Scientist: The target is dihydrofolate reductase: MLSLIVAMAAGRVIGRDGDLPWRIPGDLKHFKATTLGKPVVMGRKTWESLGQALPDRANIIVTRNPFYCVAGAYVTGSVEAALELAARFIEGMDGDGSDEVMIIGGAEIYAQTLGRADRLYLTEVHLEVEGDAFFPEFDEAQWTEQSRHDVPPEGETPGYSIRVLERQPASSKVTTRDPSSGSIEVE

The starting minibinder is: MIEGVMRDPDGIPYRYVLFDPTDDPDKVAVILFSPDGDVLLNMVVPRSQVDDAIEFAREFLRRYEERRQ

The predicted pose of the binder on its target:
């Protein structure tokens, strides 16, 4: 299962000048709880912003620089190679693991992976800010919201919504019901 | 720097290299390249684990090529 996890402000803003223009402790807890024990895939800039490997997770970096050597992480030259490596770690997990591979950013890696993702962990930050990095556009009609948790603003912390979206099956039947016009059933 | 070759199930040669990426004499980088020269996998391991790392890279290559068909 391929999943993306992202926090974005209005207009799909995910960063400015290599940083987040907000700090939300509740979202940091959600990120940790959601990714723990799962392989995480990221671009080089995201790795460098973390400053160190995320503990208890296989850290996989995507970069075309063949000599980008780091301790505590694996480096691959493409998303395809990263996903194959992540699959190896999932198969090596004895009964305790999820089958999820977590894409944690940034914008370029999200853009390369969203089209084949099965699940989206989306934090919507209720804030309007200018940014220079964006989550790719996607059609929400292709996704079903499995859960939603809304948190109001508190002090200087903006309000936010934590949503879990799952990609809809390729074919589905539509049943409409209107008490004033009768029902249409599809078998 | 030490160079080697491993082969996928179809016999296609993939070059790999071993070298010391830092001033730490205990660390060795193991880098696997595609036939086109692009990096496939890079990992830094303790020197005592280099043979295990090469076998890890060989199994990775086998699986990677099976997926691509």
């Amino acid at each position: 299962m391929l999943s993306l996890i992202v926090a974005m402000a209005a207009g799909r803003v995910i960063g400015r000048d290599g940083d987040l223009p907000w700090r939300i402790p509740g979202d940091l807890k959600h990120f940790k709880a959601t990714t723990l024990g799962k392989p995480v895939v990221m671009g080089r800039k995201t790795w460098e912003s973390l400053g160190q490997a995320l503990p208890d997770r296989a850290n996989i970096i995507v970069t075309r620089n063949p000599f980008y050597c780091v301790a505590g992480a694996y480096v691959t030259g493409s998303v395809e190679a990263a996903l194959e490596l992540a699959a190896r770690f999932i198969e090596g997990m004895d009964g305790d693991g999820s089958d999820e591979v977590m894409i944690i950013g940034g914008a370029e890696i999200y853009a390369q992976t969203l089209g084949r993702a099965d699940r989206l962990y989306l934090t919507e930050v209720h804030l309007e800010v200018e940014g220079d990095a964006f989550f790719p556009e996607f059609d929400e009609a292709q996704w079903t919201e499995q859960s939603r948790h809304d948190v109001p603003p508190e002090g200087e912390t903006p309000g936010y919504s934590i949503r879990v979206l799952e990609r809809q099956p390729a074919s589905s039947k539509v049943t409409t019901r209107d008490p004033s016009s009768g029902s249409i059933e599809v078998e | 720097m030490i160079e080697g070759v491993m082969r996928d199930p179809d016999g296609i040669p993939y070059r790999y290299v071993l070298f010391d990426p830092t001033d730490d004499p205990d660390k060795v980088a193991v880098i696997l390249f595609s036939p086109d020269g692009d990096v496939l996998l890079n990992m830094v391991v303790p020197r005592s684990q280099v043979d295990d790392a090469i076998e890890f890279a060989r199994e990775f290559l086998r699986r990677y090529e099976e997926r691509r068909q």

All structures and outcomes here are computed predictions, not measurements.

Could three binder mutations, M to L at position 43, R to K at 63 and R to T at 67, weaken the interaction?

Colleague: Yes, they likely weaken it greatly. In the starting design, our template, M43 rests against target Y74, R63 forms salt bridges with target E84 and E91, and R67 also pairs with E84. The candidate has no reliable pose. Threonine's lack of charge may contribute, but the mutations can't be separated.

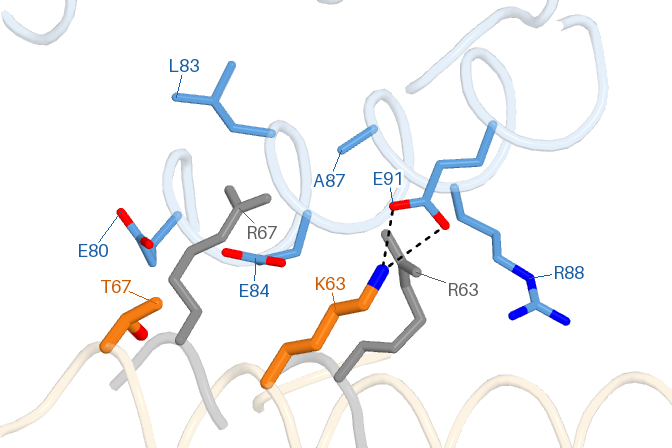
R to K at 63 and R to T at 67, with old side chains gray, new ones orange and target residues, including E84 and E91, blue. Throughout, dashed lines are the polar contacts of just the one model drawn; the text goes by what most predictions agree on, which may be fewer bonds.

Scientist: Estimate whether L to S at position 18 improves, impairs or maintains binding.

Colleague: It likely impairs it severely. Binder L18, in the second strand, has no steady target contact, so contacts don't explain why the docking becomes uncertain. Perhaps a small polar serine undermines the binder's fold.

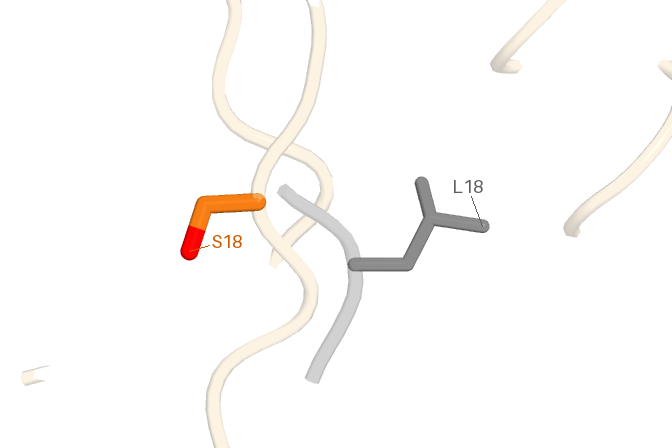
L to S at 18, with no target residue close enough to draw.

Scientist: True or false: a candidate with V to A at position 44, F to Y at 56 and R to P at 63 binds about as well as the template.

Colleague: False; it is predicted to bind far worse. Binder V44 meets target C69 and V70, while binder F56 lies against target Y74, L85 and R88. No dependable pose remains. Proline removes the charge at 63 and could distort the helix, though any of the three may be responsible.

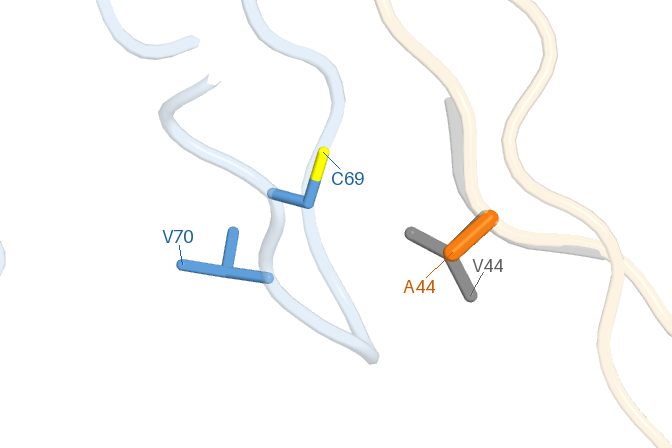
V to A at 44, overlaid on the template's pose, with target C69 and V70.

Scientist: Does K to E at position 27 hurt or help?

Colleague: It is predicted to help, so this candidate becomes the template. The binder's third-strand lysine has no consistent target contact, and the glutamate only grazes target A71. That hardly explains the gain; the charge reversal may act indirectly.

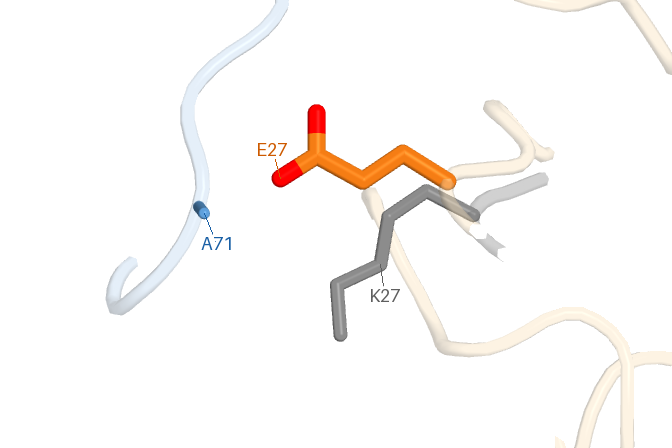
K to E at 27, with target A71.

Scientist: Does L to F at position 40 weaken or strengthen binding?

Colleague: It should weaken it sharply. Binder L40, in the fourth strand, brushes target V75, T76, G77 and A81. With phenylalanine, the binder can't be placed reliably, suggesting that this template accommodates the larger ring poorly.

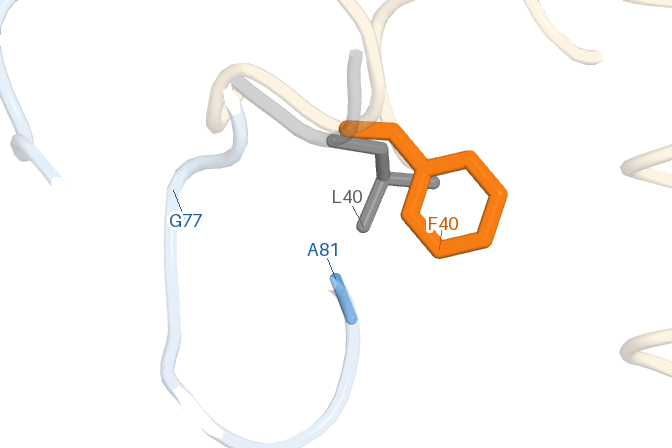
L to F at 40, with target G77 and A81.

Scientist: Could combining L to S at position 18, L to F at 40 and A to L at 57 weaken the interaction?

Colleague: Yes, a large loss is predicted, with no clear pose. The first two mutations each fare badly alone. Enlarging binder A57, a helix residue without steady target contact, doesn't rescue them.

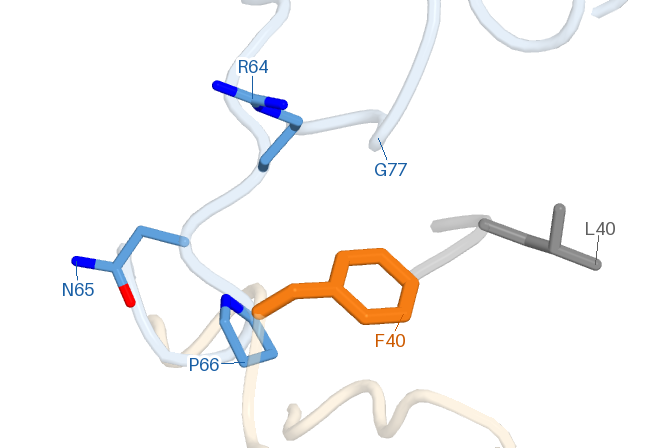
L to F at 40, overlaid on the template's pose, with target R64, N65, P66 and G77.

Scientist: What is your estimate for F to S at position 19, V to E at 39 and M to Q at 43?

Colleague: Binding is likely much impaired. In the template, F19 covers target F67 and C69, and M43 meets target Y74. Binder V39 touches target P66 and shares a backbone hydrogen bond with target G77. Making all three polar plausibly erodes the hydrophobic packing, and the pose becomes unreliable.

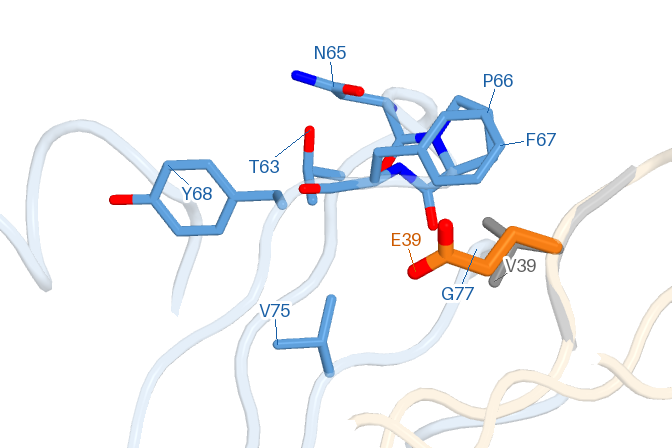
V to E at 39, overlaid on the template's pose, with target residues including P66 and G77.

Scientist: True or false: I to V at position 31, L to M at 41 and R to M at 67 leave binding about equal.

Colleague: False; expect far worse binding. Binder I31 contacts target F67, and binder L41 contacts target Y74. In this template, R67 lies near the like-charged target R116. The candidate has no convincing pose, so keeping 31 and 41 hydrophobic while removing that charge apparently isn't enough.

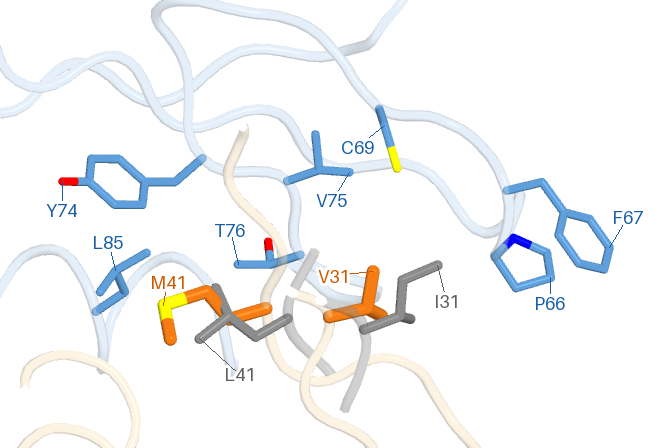
L to M at 41 and I to V at 31, with target residues including F67 and Y74.

Scientist: Say whether F to Y at position 19, V to I at 44 and R to V at 67 hurt or help.

Colleague: They hurt badly in the prediction. The first two add a hydroxyl and a methyl group where the binder fits around target C69, and the third removes a charge. Crowding is possible, but there is no trustworthy pose to show it.

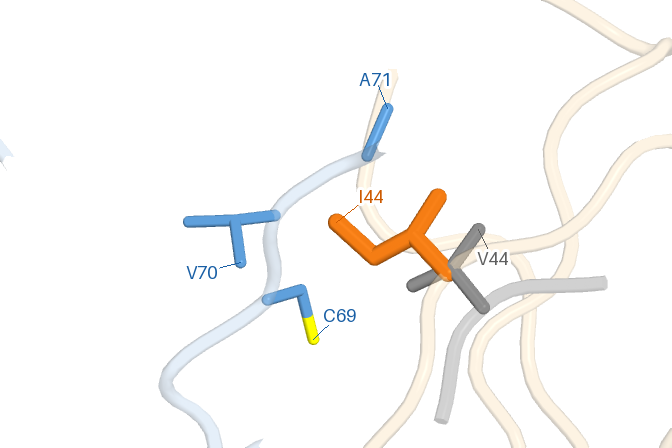
V to I at 44, with target C69, V70 and A71.

Scientist: Does R to E at position 67 alone weaken or strengthen binding?

Colleague: It likely weakens it greatly, leaving the docking uncertain. Relieving repulsion from target R116 sounds attractive, but target E84, this arginine's partner in the starting design, is also nearby. Glutamate may trade one repulsion for another.

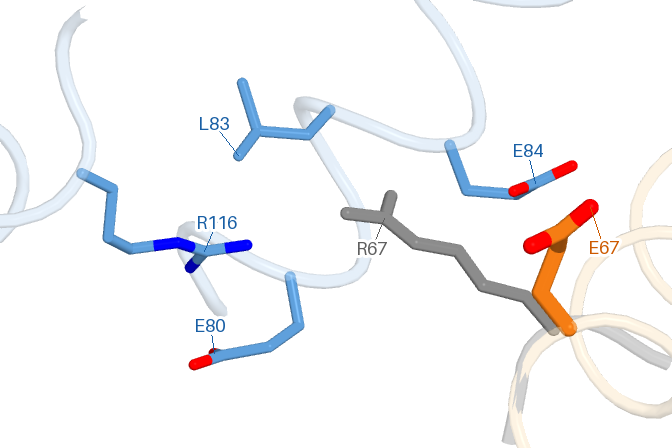
R to E at 67, with target E80, L83, E84 and R116.

Scientist: Could I to V at position 31, F to M at 56 and F to A at 60 weaken the interaction?

Colleague: Yes, predicted binding falls steeply. The binder's helix sets F56 against target Y74, L85 and R88, and F60 against target A81, E84 and L85. No reliable pose remains. Losing both rings probably strips away packing, though the valine may contribute too.

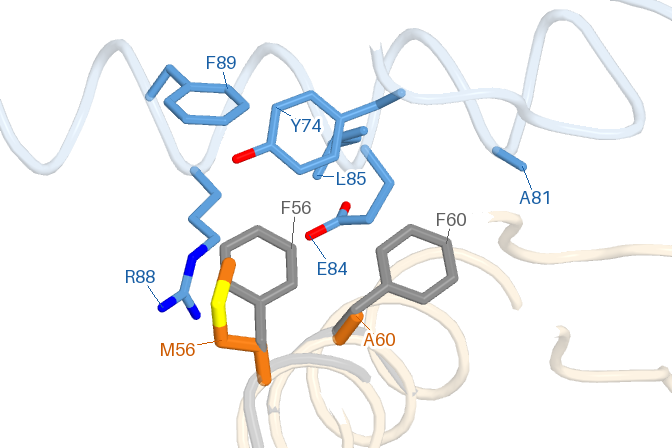
F to M at 56 and F to A at 60, overlaid on the template's pose, with target residues including Y74, A81 and L85.

Scientist: Estimate the effect of N to F at position 42, M to D at 43 and R to Q at 67.

Colleague: They likely impair binding severely, and the placement is unclear. Binder N42 hydrogen-bonds to the backbone of target P66 and Y68, while its own backbone pairs with target V75. Phenylalanine's side chain can't make such bonds, and aspartate would bring charge against target Y74, but no single cause is isolated.

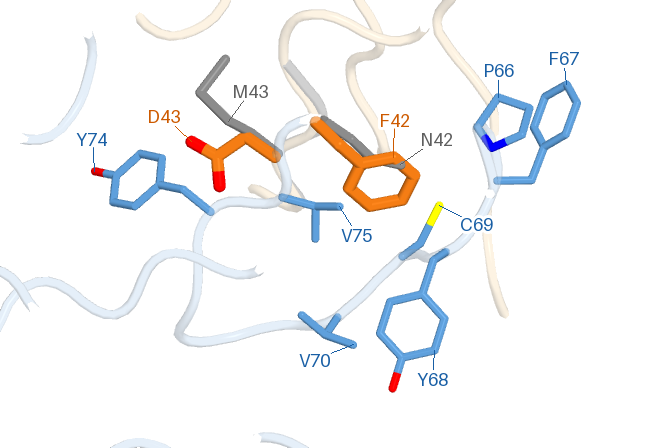
N to F at 42 and M to D at 43, overlaid on the template's pose, with target residues including P66, Y68 and Y74.

Scientist: True or false: with only I to V at position 31, the candidate and template bind about equally.

Colleague: False; the candidate is predicted to bind far worse. The binder's third-strand isoleucine reaches target F67, whereas valine just skims target P66. Binder F19 also loses its contact with F67, so one methyl group seems to support the neighboring packing too.

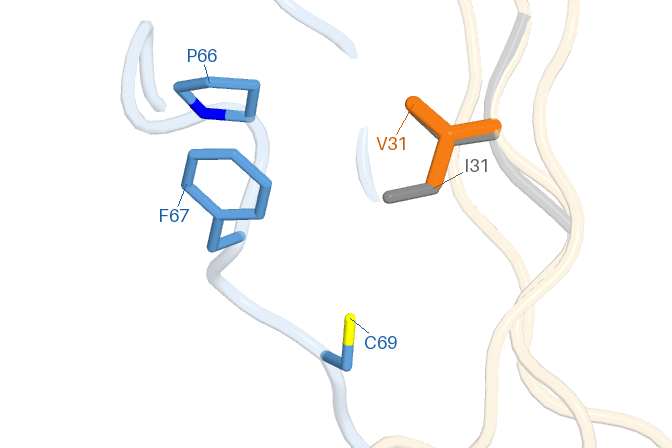
I to V at 31, with target P66, F67 and C69.

Scientist: Do G to K at position 4, F to M at 19 and S to G at 34 hurt or help?

Colleague: They should help, and all three enter the template. Binder M19 keeps phenylalanine's contact with target F67 but not with C69. Binder positions 4, in the first strand, and 34, in a loop, have no steady target contact before or after. The contacts don't explain the gain or single out a mutation.

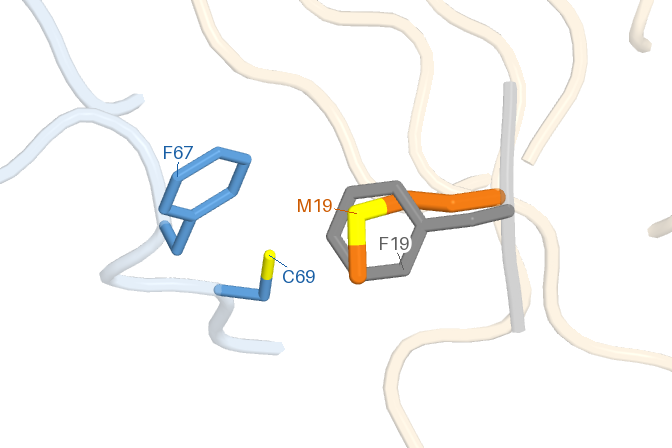
F to M at 19, with target F67 and C69.

Scientist: Does F to I at position 56 weaken or strengthen binding?

Colleague: It is expected to weaken it greatly, with no dependable pose. Isoleucine is hydrophobic, but shorter and branched, and probably can't span target Y74, L85 and R88 as the flat ring does.

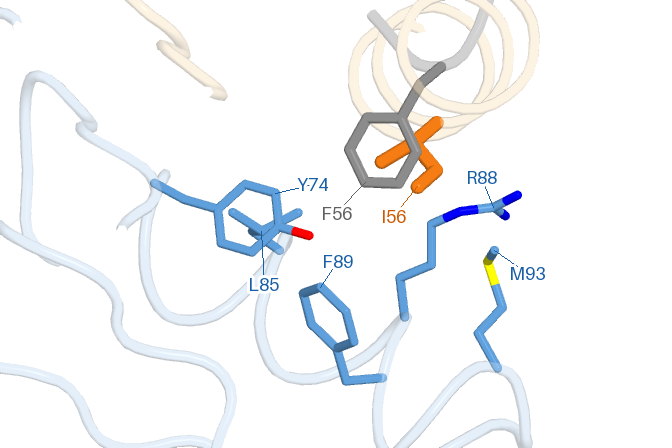
F to I at 56, with target residues including Y74, L85 and R88.

Scientist: Could L to F at position 40 weaken the interaction in the current template?

Colleague: Unlikely; it should strengthen it, and this candidate becomes the template. Where leucine makes only glancing contact, binder F40 nestles against target N65, P66, V75, T76 and G77, with a backbone hydrogen bond to T76. Binder A29 gains contact with target C69, and binder I31 with target P66. Meanwhile, binder M19 leaves target F67, and binder V39 loses both target P66 and its hydrogen bond to G77.

The same mutation fares badly before the changes at 4, 19 and 34, so one or more of those presumably lets the interface rearrange around the ring.

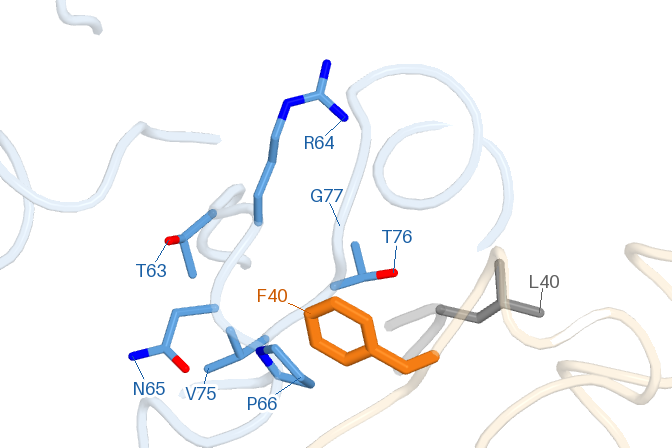
L to F at 40, with target residues including N65, P66, V75, T76 and G77.

Scientist: Estimate whether E to R at position 66 improves, impairs or maintains binding.

Colleague: It likely maintains it, and the template stays unchanged. Neither side chain at this position on the binder's helix steadily contacts the target, which may be why the charge reversal matters little.

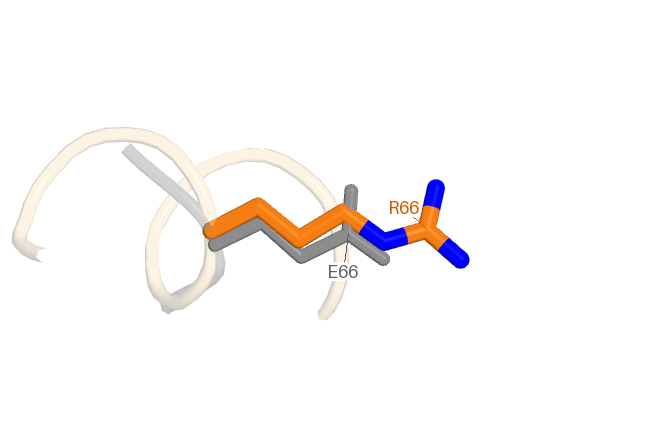
E to R at 66, with no target residue close enough to draw.

Scientist: Which design comes out best overall?

Colleague: The one carrying G to K at position 4, F to M at 19, K to E at 27, S to G at 34 and L to F at 40. It has a confidently modelled interface and is predicted to bind far better than the start.

Its sequence is: MIEKVMRDPDGIPYRYVLMDPTDDPDEVAVILFGPDGDVFLNMVVPRSQVDDAIEFAREFLRRYEERRQ

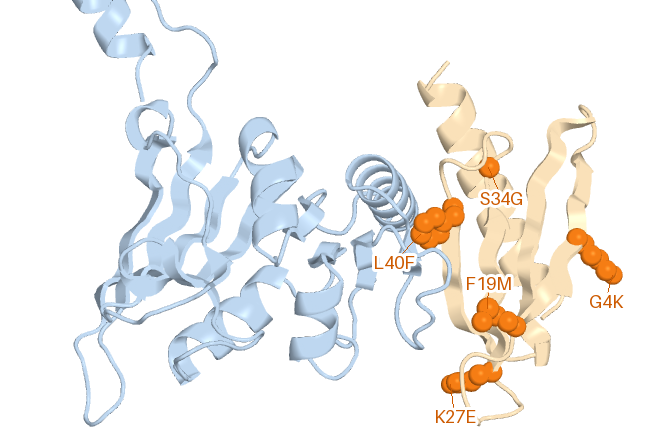
The final complex, with the target pale blue, the binder pale orange and side chains that differ from the start as orange spheres.

Scientist: What does this target want from a binder?

Colleague: The predictions favor a closely fitted hydrophobic sheet against the target's stretch from N65 to G77. Binder I31 and F33 cover the target's P66 and F67 patch, binder M19, P21, A29 and V44 surround target C69, and binder L41 and M43 meet target Y74. Binder N42 supplies a polar amide for bonding to the target's backbone. Phenylalanine at 40 is favored only in the template already changed at 4, 19 and 34, and glutamate is favored over lysine at 27 despite little contact.

On the binder's helix, the favored design sets aromatic F56, F60 and Y64 against the target helix from E80 to F89, with positive R63 and R67 pairing with target E91 and E84, respectively.

The predictions argue against shortening binder I31, replacing the ring at 56 with isoleucine, making 67 acidic or putting serine at 18, even though that position makes no steady contact with the target.